A binder at this site must cover exposed hydrocarbon while satisfying the polar groups around it. The target is Cmr5, a CRISPR type III-B/RAMP module-associated protein from an unclassified Paenibacillus, or possibly one domain of it. Its helices present leucine, isoleucine and methionine beside amides and a glutamate, and adjoining loops add an aspartate and exposed backbone. All structures and binding effects described here are computed, not measured.

Target: MNSLEQQYAVKVLSCMNEVLNNEEKFMVDYGRLCHKFPYMVLTNGLRLTVAFYQGKGKKDKAYSIFIKDLGEVLDLTAWNEMMNKGVGPADYRMLTMRSLKAAAWFKRYAQTILQVDSDDDSTISTPELKDLQAPRATDGGA

Starting nanobody: QVQLVESGGGLVQAEGSLRLSCLVSGDISSFIFMGWYRQAPGKQREFVARITIFGGLNYADSVRGRFTISKDNSKKTLYLQMGSLQPEDTAVYYCRLRTRSDYWGQGTQVTVSS

Folding the sequences together gives this model.
Amino acid sequence: MNSLEQQYAVKVLSCMNEVLNNEEKFMVDYGRLCHKFPYMVLTNGLRLTVAFYQGKGKKDKAYSIFIKDLGEVLDLTAWNEMMNKGVGPADYRMLTMRSLKAAAWFKRYAQTILQVDSDDDSTISTPELKDLQAPRATDGGA
Amino acid sequence: QVQLVESGGGLVQAEGSLRLSCLVSGDISSFIFMGWYRQAPGKQREFVARITIFGGLNYADSVRGRFTISKDNSKKTLYLQMGSLQPEDTAVYYCRLRTRSDYWGQGTQVTVSS
């Protein structure tokens, strides 16, 4: 495991510690979102997935805290600066790869620490994702 | 398998104190949190206090500042120190071990007289 992976593991573990200090329902909801995030990125791209989480986060704290935590693990000042500027395809692909690597630690610790399994909530996630217009393949390709 | 046995309940006057114990037996390789819940007659069971695997302490607003949760790993015992007890604290108190499997004790009665 390289130094970057070690940094993600440590930062994500800290996120899990804070999650456990919340209500049990929040812990379960957050854990489910950890499992769903990488699937949604691979299916619909990073930009649409982040926009979807940010939009849902206006009414559901689990979405907003997860996307904020992921951004902090990635050392992003703001998701919008990386998503809305004319970022080149290589930079966007790199951000997508970094996001998937960090999200793998969230998924691992959701399973092992929060003991929230990959579940059958695909129906909930699928309808919610379809509420957003899918962007062009250029933002989801990597 | 895991078994939880509560003790330390009883009758106490208002403003009094009690310490509940929960002896945990069986194979405990990991947990999410351990805690105390209570159920008063005619009411739903409610959260009282818990301690997480990372040692975080969480309390219901109704008991914050009056109750203290702790554990002794060497004795495999979870404690609830209850101070400034009021009649509203009268309930059966249950110990809970939250893992992938959810374990509960049989409960211990706490009665606070006015």

Numbering is sequential along each chain rather than by an antibody scheme. Residues cited between positions 30 and 100 belong to the binder, and all others to the target. Each mutant is built from and compared with the template, the best design so far.

Modeling suggests that, upon p.Ile53Val/p.Thr99Ser, the binder gains affinity. Each swap trims one carbon at the interface margin. Position 53 in CDR2 still grazes the target's Leu20, and position 99 in CDR3 still grazes Gln115, so the contacts do not explain the gain. This mutant becomes the template.

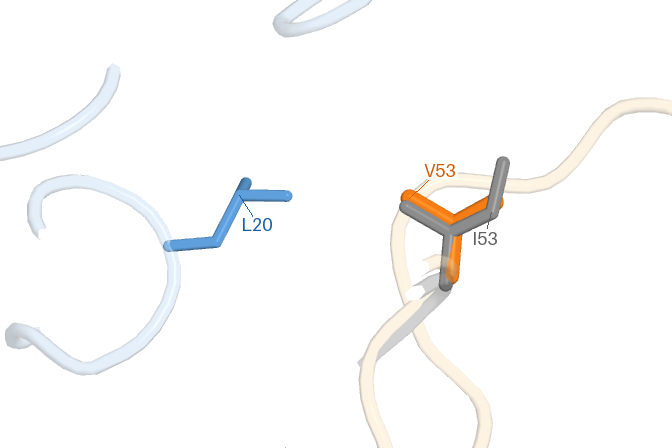
The p.Ile53Val swap beside Leu20, with the old side chain gray, the new one orange and target residues blue. In every panel, a dashed line is a polar contact in that particular model; some don't hold up in repeat predictions, and the text doesn't count them.

For p.Phe31Tyr/p.Arg96Thr, predicted binding is much lower. Phe31 in CDR1 only brushes the target's Gln115, whereas Arg96 in CDR3 forms a salt bridge with Glu24. Short, neutral threonine cannot replace that bridge, a plausible reason why the mutant has no reliable docking position.

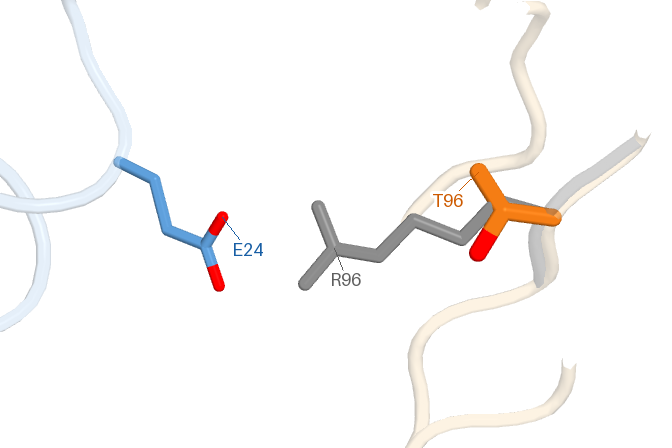
The p.Arg96Thr swap near Glu24, overlaid on the template's pose.

Looking at p.Ser99Asp/p.Arg100Gly, the computed verdict is strongly unfavorable. Arg100 in CDR3 hydrogen-bonds to the target's Gln111 backbone and to Gln115, lies against Gln115 and pairs with Asp117. Glycine removes that side chain, while Asp99 adds negative charge near an acidic loop. Either could explain why placement becomes uncertain.

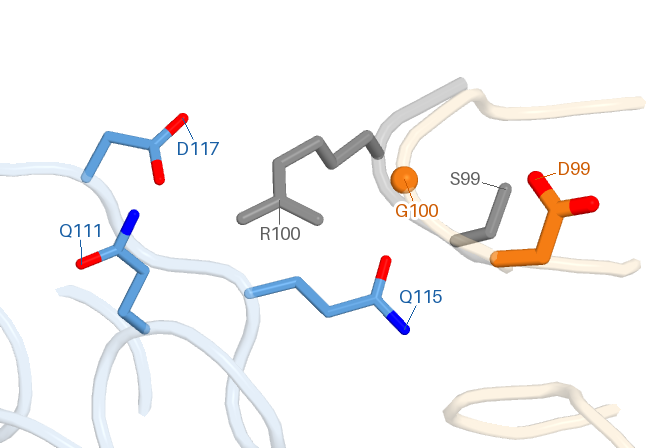
The p.Ser99Asp/p.Arg100Gly swaps with Gln111, Gln115 and Asp117, overlaid on the template's pose.

The p.Ser30Asn/p.Arg100Glu mutant is predicted to be a far weaker binder than the template. Ser30 in CDR1 has little contact beyond grazing the target's Gln115. Glu100 would face Asp117 with a like charge, so repulsion may contribute, though no dependable pose is available to check.

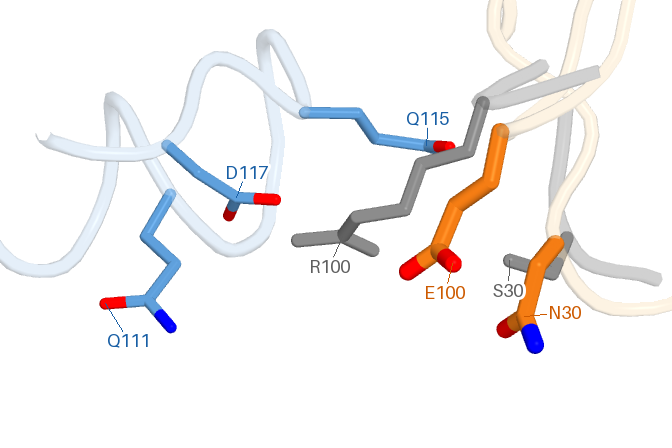
The p.Ser30Asn/p.Arg100Glu swaps with Gln111, Gln115 and Asp117, overlaid on the template's pose.

Modeling suggests that p.Gly56Arg/p.Asn58Ala costs the binder much of its affinity. In CDR2, Gly56 skims the target's Asn21 and Asn58 hydrogen-bonds to it. Alanine cannot make that side-chain bond, and arginine may crowd the helix. The binding mode is left unresolved.

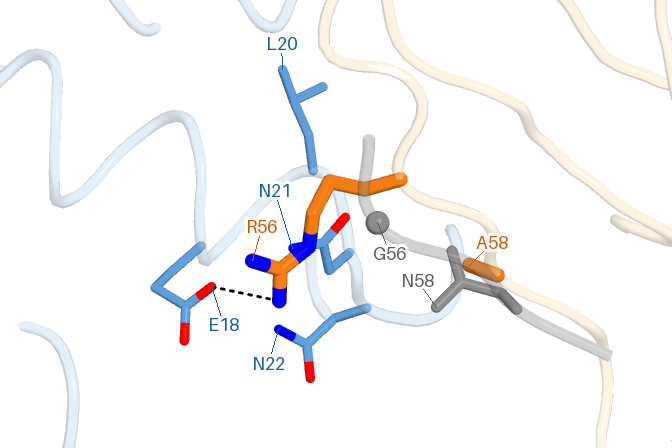
The p.Gly56Arg/p.Asn58Ala swaps near Glu18, Leu20, Asn21 and Asn22.

For p.Arg50Gln/p.Phe54His, computed binding falls sharply. In CDR2, Arg50 donates hydrogen bonds to the backbone of the target's Leu20 and Asn22, and Phe54 rests on Leu13, Asn17, Leu20 and Ile113. Glutamine is shorter and uncharged, and histidine probably suits this mostly nonpolar patch poorly. No trustworthy pose emerges.

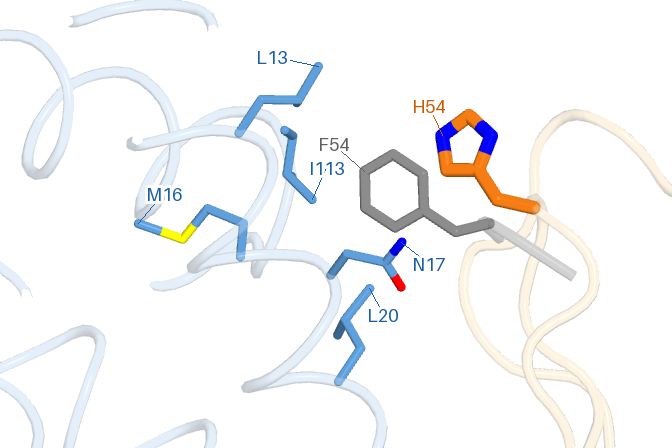
The p.Phe54His swap among Leu13, Met16, Asn17, Leu20 and Ile113, overlaid on the template's pose.

The predicted verdict on p.Ser30Leu/p.Phe33His is strongly unfavorable. Leu30 finds no lasting contact. In CDR1, His33 trades phenylalanine's packing on the target's Glu24 for contact with Met27 and a hydrogen bond to the Leu20 backbone. Arg98 gains packing on Glu24, but Arg50 loses its bond to Leu20 and Ile32 leaves Leu114. The new bond may merely displace an existing one.

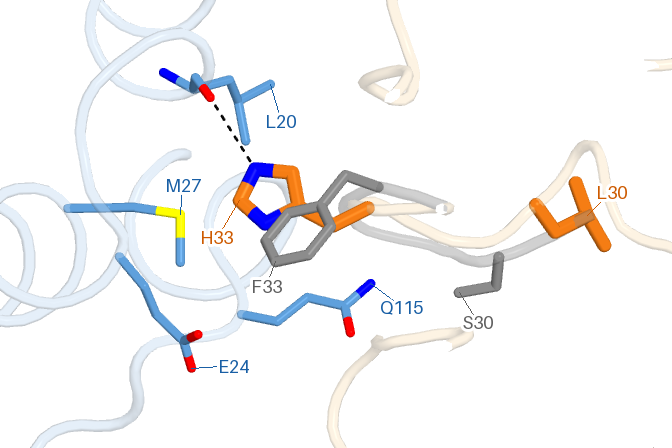
The p.Ser30Leu/p.Phe33His swaps with Leu20, Glu24, Met27 and Gln115.

Built from the same template, p.Phe31Tyr/p.Arg96His is expected to bind far more weakly. Histidine is shorter than arginine and mostly neutral, making it a poor partner for the target's Glu24. Docking is again uncertain, but Tyr31 accompanies both Arg96 swaps so far and could share the blame.

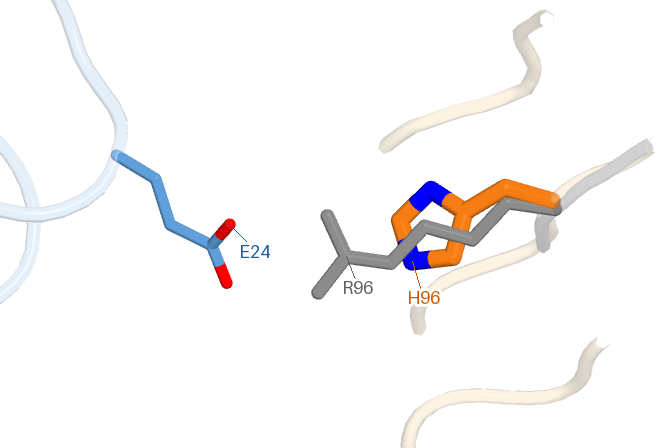
The p.Arg96His swap near Glu24, overlaid on the template's pose.

Modeling suggests that, upon p.Arg50Thr/p.Arg96Tyr, the binder loses a great deal of affinity. Threonine is probably too short to reach the target's Leu20 and Asn22 backbone, and tyrosine cannot form a salt bridge with Glu24. With both cations gone, the model finds no convincing placement.

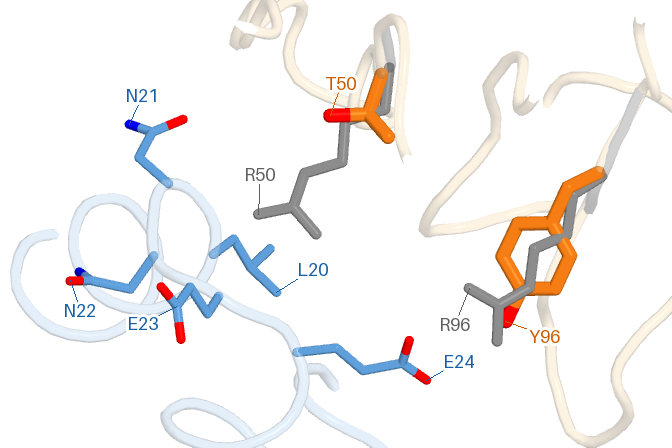
The p.Arg50Thr/p.Arg96Tyr swaps beside the stretch from Leu20 to Glu24, overlaid on the template's pose.

For p.Phe31Pro/p.Phe54Tyr, predicted binding is far lower. Proline may distort CDR1 where it brushes the target's Gln115, while tyrosine brings a hydroxyl to the patch around Leu13 and Ile113. Lacking a reliable pose, neither explanation can be confirmed.

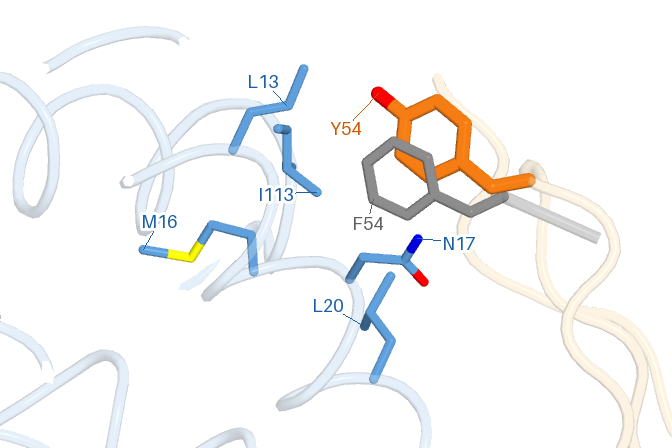
The p.Phe54Tyr swap among Leu13, Met16, Asn17, Leu20 and Ile113, overlaid on the template's pose.

Looking at p.Phe54Tyr/p.Arg96Val, the modeled verdict is very unfavorable. The same hydroxyl now accompanies a valine that cannot pair with the target's Glu24, and the pose is doubtful. Arg96 has now been replaced in company with different partners, always at heavy cost, which suggests that its bridge matters.

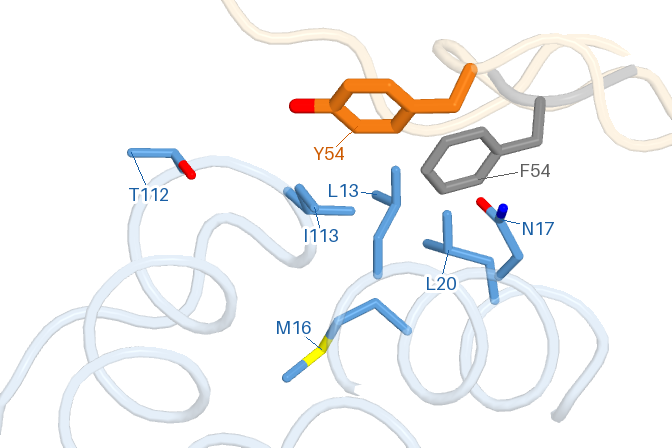
The p.Phe54Tyr swap with Leu13, Met16, Asn17, Leu20, Thr112 and Ile113.

The p.Ile32Thr/p.Arg100Tyr mutant is predicted to bind more strongly than the template. Thr32 in CDR1 keeps isoleucine's packing on the target's Met27 and Leu114, gives up Gln115, and adds hydrogen bonds to the Ile113 and Leu114 backbone. Tyr100 forfeits the Asp117 salt bridge but retains the bonds to Gln111 and Gln115, and lies across Gln111, Gln115, Val116 and Asp117. The pose shifts, and Arg98 exchanges its Glu24 bridge for bonds to the Leu114 and Gln115 backbone.

Positive charge is thus dispensable at position 100, where broad coverage by a non-acidic side chain may matter more. Neither swap can be credited alone, and both enter the template.

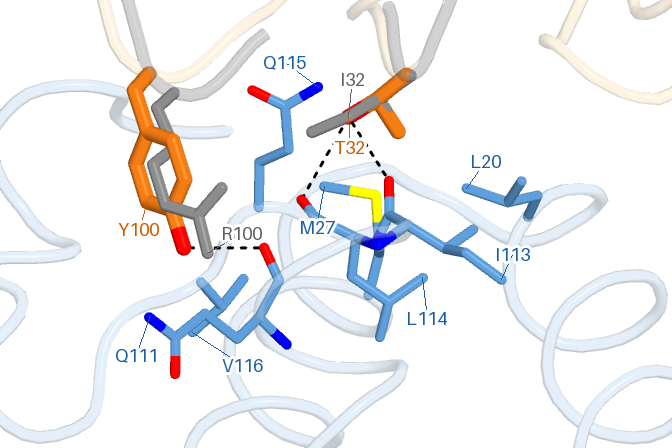
The p.Ile32Thr/p.Arg100Tyr swaps with Leu20, Met27, Gln111 and Ile113 to Val116, the old binder overlaid on the new pose.

Modeling suggests that p.Arg50Lys/p.Gly56Ser raises affinity. Lys50 preserves the hydrogen bonds to the target's Leu20 and Asn22 backbone, consistent with a need for a long cationic donor that glutamine and threonine do not meet. Ser56 lightly touches Asn17 as well as Asn21. Arg98 recovers its Glu24 bridge, which may help, while Phe33 loses its packing there. Both swaps are carried forward.

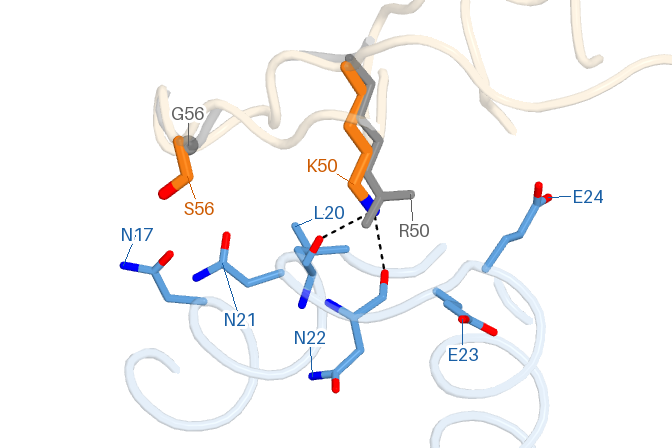
The p.Arg50Lys/p.Gly56Ser swaps beside Asn17 and the stretch from Leu20 to Glu24.

For p.Phe33Gly/p.Phe54Tyr, computed binding is much lower. Glycine removes the ring that now rests on the target's Met27, and Tyr54 again risks burying a hydroxyl. As in the other Tyr54 mutants, no credible pose results, although that swap is never tested alone.

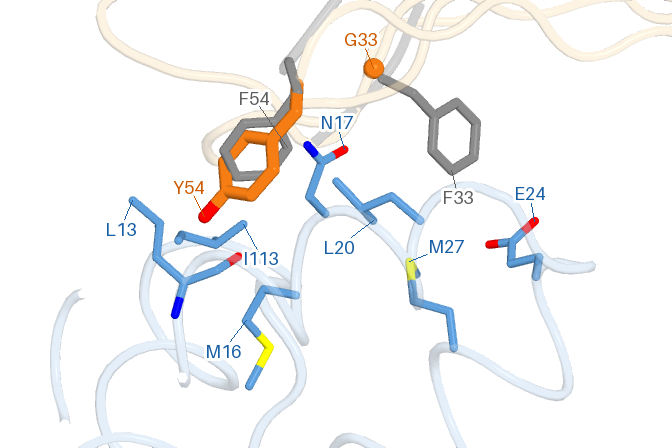
The p.Phe33Gly/p.Phe54Tyr swaps with Leu13, Met16, Asn17, Leu20, Glu24, Met27 and Ile113, overlaid on the template's pose.

Looking at p.Thr32Val/p.Ser99Thr, the predicted verdict is about neutral. Val32 loses threonine's backbone hydrogen bonds and its contact with the target's Leu20, packing instead on Met27, Leu114 and Gln115. Thr99 still grazes Gln115. Phe33 leaves Met27, and Arg98 loses its bonds to the Leu114 and Gln115 backbone. These interactions appear replaceable, perhaps by Val32's packing. The template is unchanged.

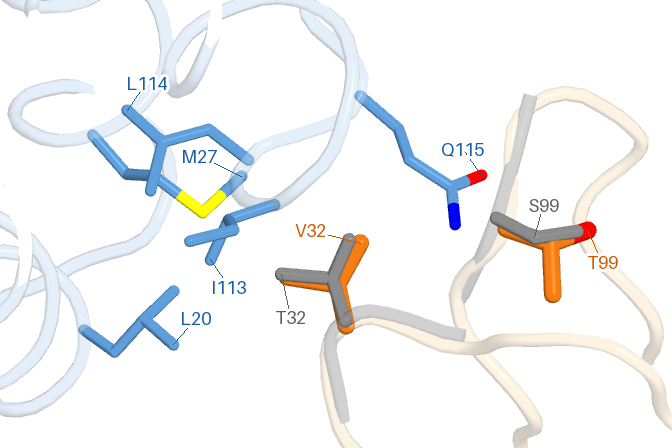
The p.Thr32Val/p.Ser99Thr swaps with Leu20, Met27, Ile113, Leu114 and Gln115.

The p.Phe54Trp/p.Ser56Ala mutant is modeled as a weaker binder than the template. Trp54 keeps phenylalanine's contacts and also reaches the target's Met16, but Ala56 no longer touches Asn17 and Thr32 loses Leu20. The larger ring may disturb neighboring packing, or the serine hydroxyl may be missed. Neither swap is kept.

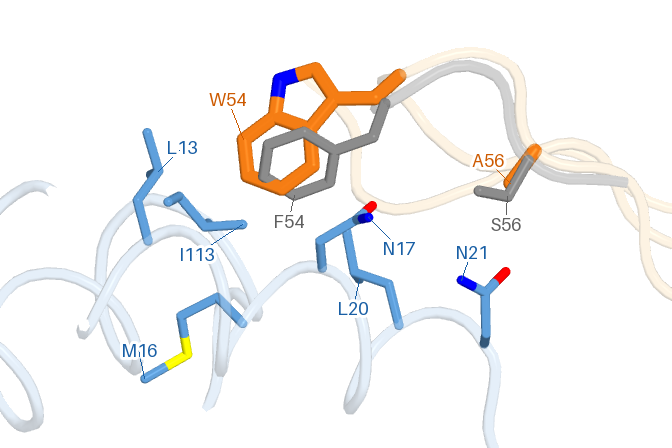
The p.Phe54Trp/p.Ser56Ala swaps with Leu13, Met16, Asn17, Leu20, Asn21 and Ile113.

The best design overall is p.Ile32Thr/p.Arg50Lys/p.Ile53Val/p.Gly56Ser/p.Thr99Ser/p.Arg100Tyr. It is predicted to bind far better than the starting nanobody, with a confidently modeled interface.

Final design: QVQLVESGGGLVQAEGSLRLSCLVSGDISSFTFMGWYRQAPGKQREFVAKITVFGSLNYADSVRGRFTISKDNSKKTLYLQMGSLQPEDTAVYYCRLRSYSDYWGQGTQVTVSS

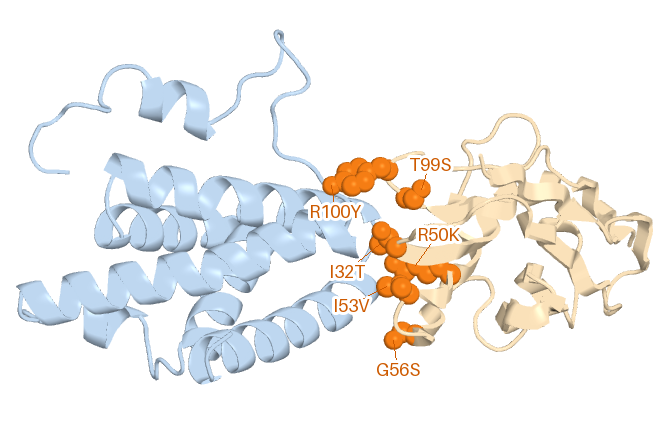
The final complex, with the target pale blue, the binder pale orange and side chains that differ from the start as orange spheres.

Although every swap is tested in a pair, the predictions favor a consistent arrangement. The target's Leu13, Leu20 and Ile113 patch prefers phenylalanine at binder position 54, and Met27 is covered by Phe33. Glu24 is met by Arg96 and Arg98. The Leu20 and Asn22 backbone takes a long cationic donor, lysine or arginine, at position 50, while Asn21 pairs with Asn58 beside a small residue at 56. Tyrosine at 100 suits the stretch from Gln111 to Asp117, covering it and hydrogen-bonding to both ends, and a compact threonine or valine at 32 fits against Leu114.

The predictions disfavor removing the positive charge at 50 or 96, placing glycine or glutamate at 100, replacing Phe33 with histidine or glycine, and making the ring at 54 more polar or larger.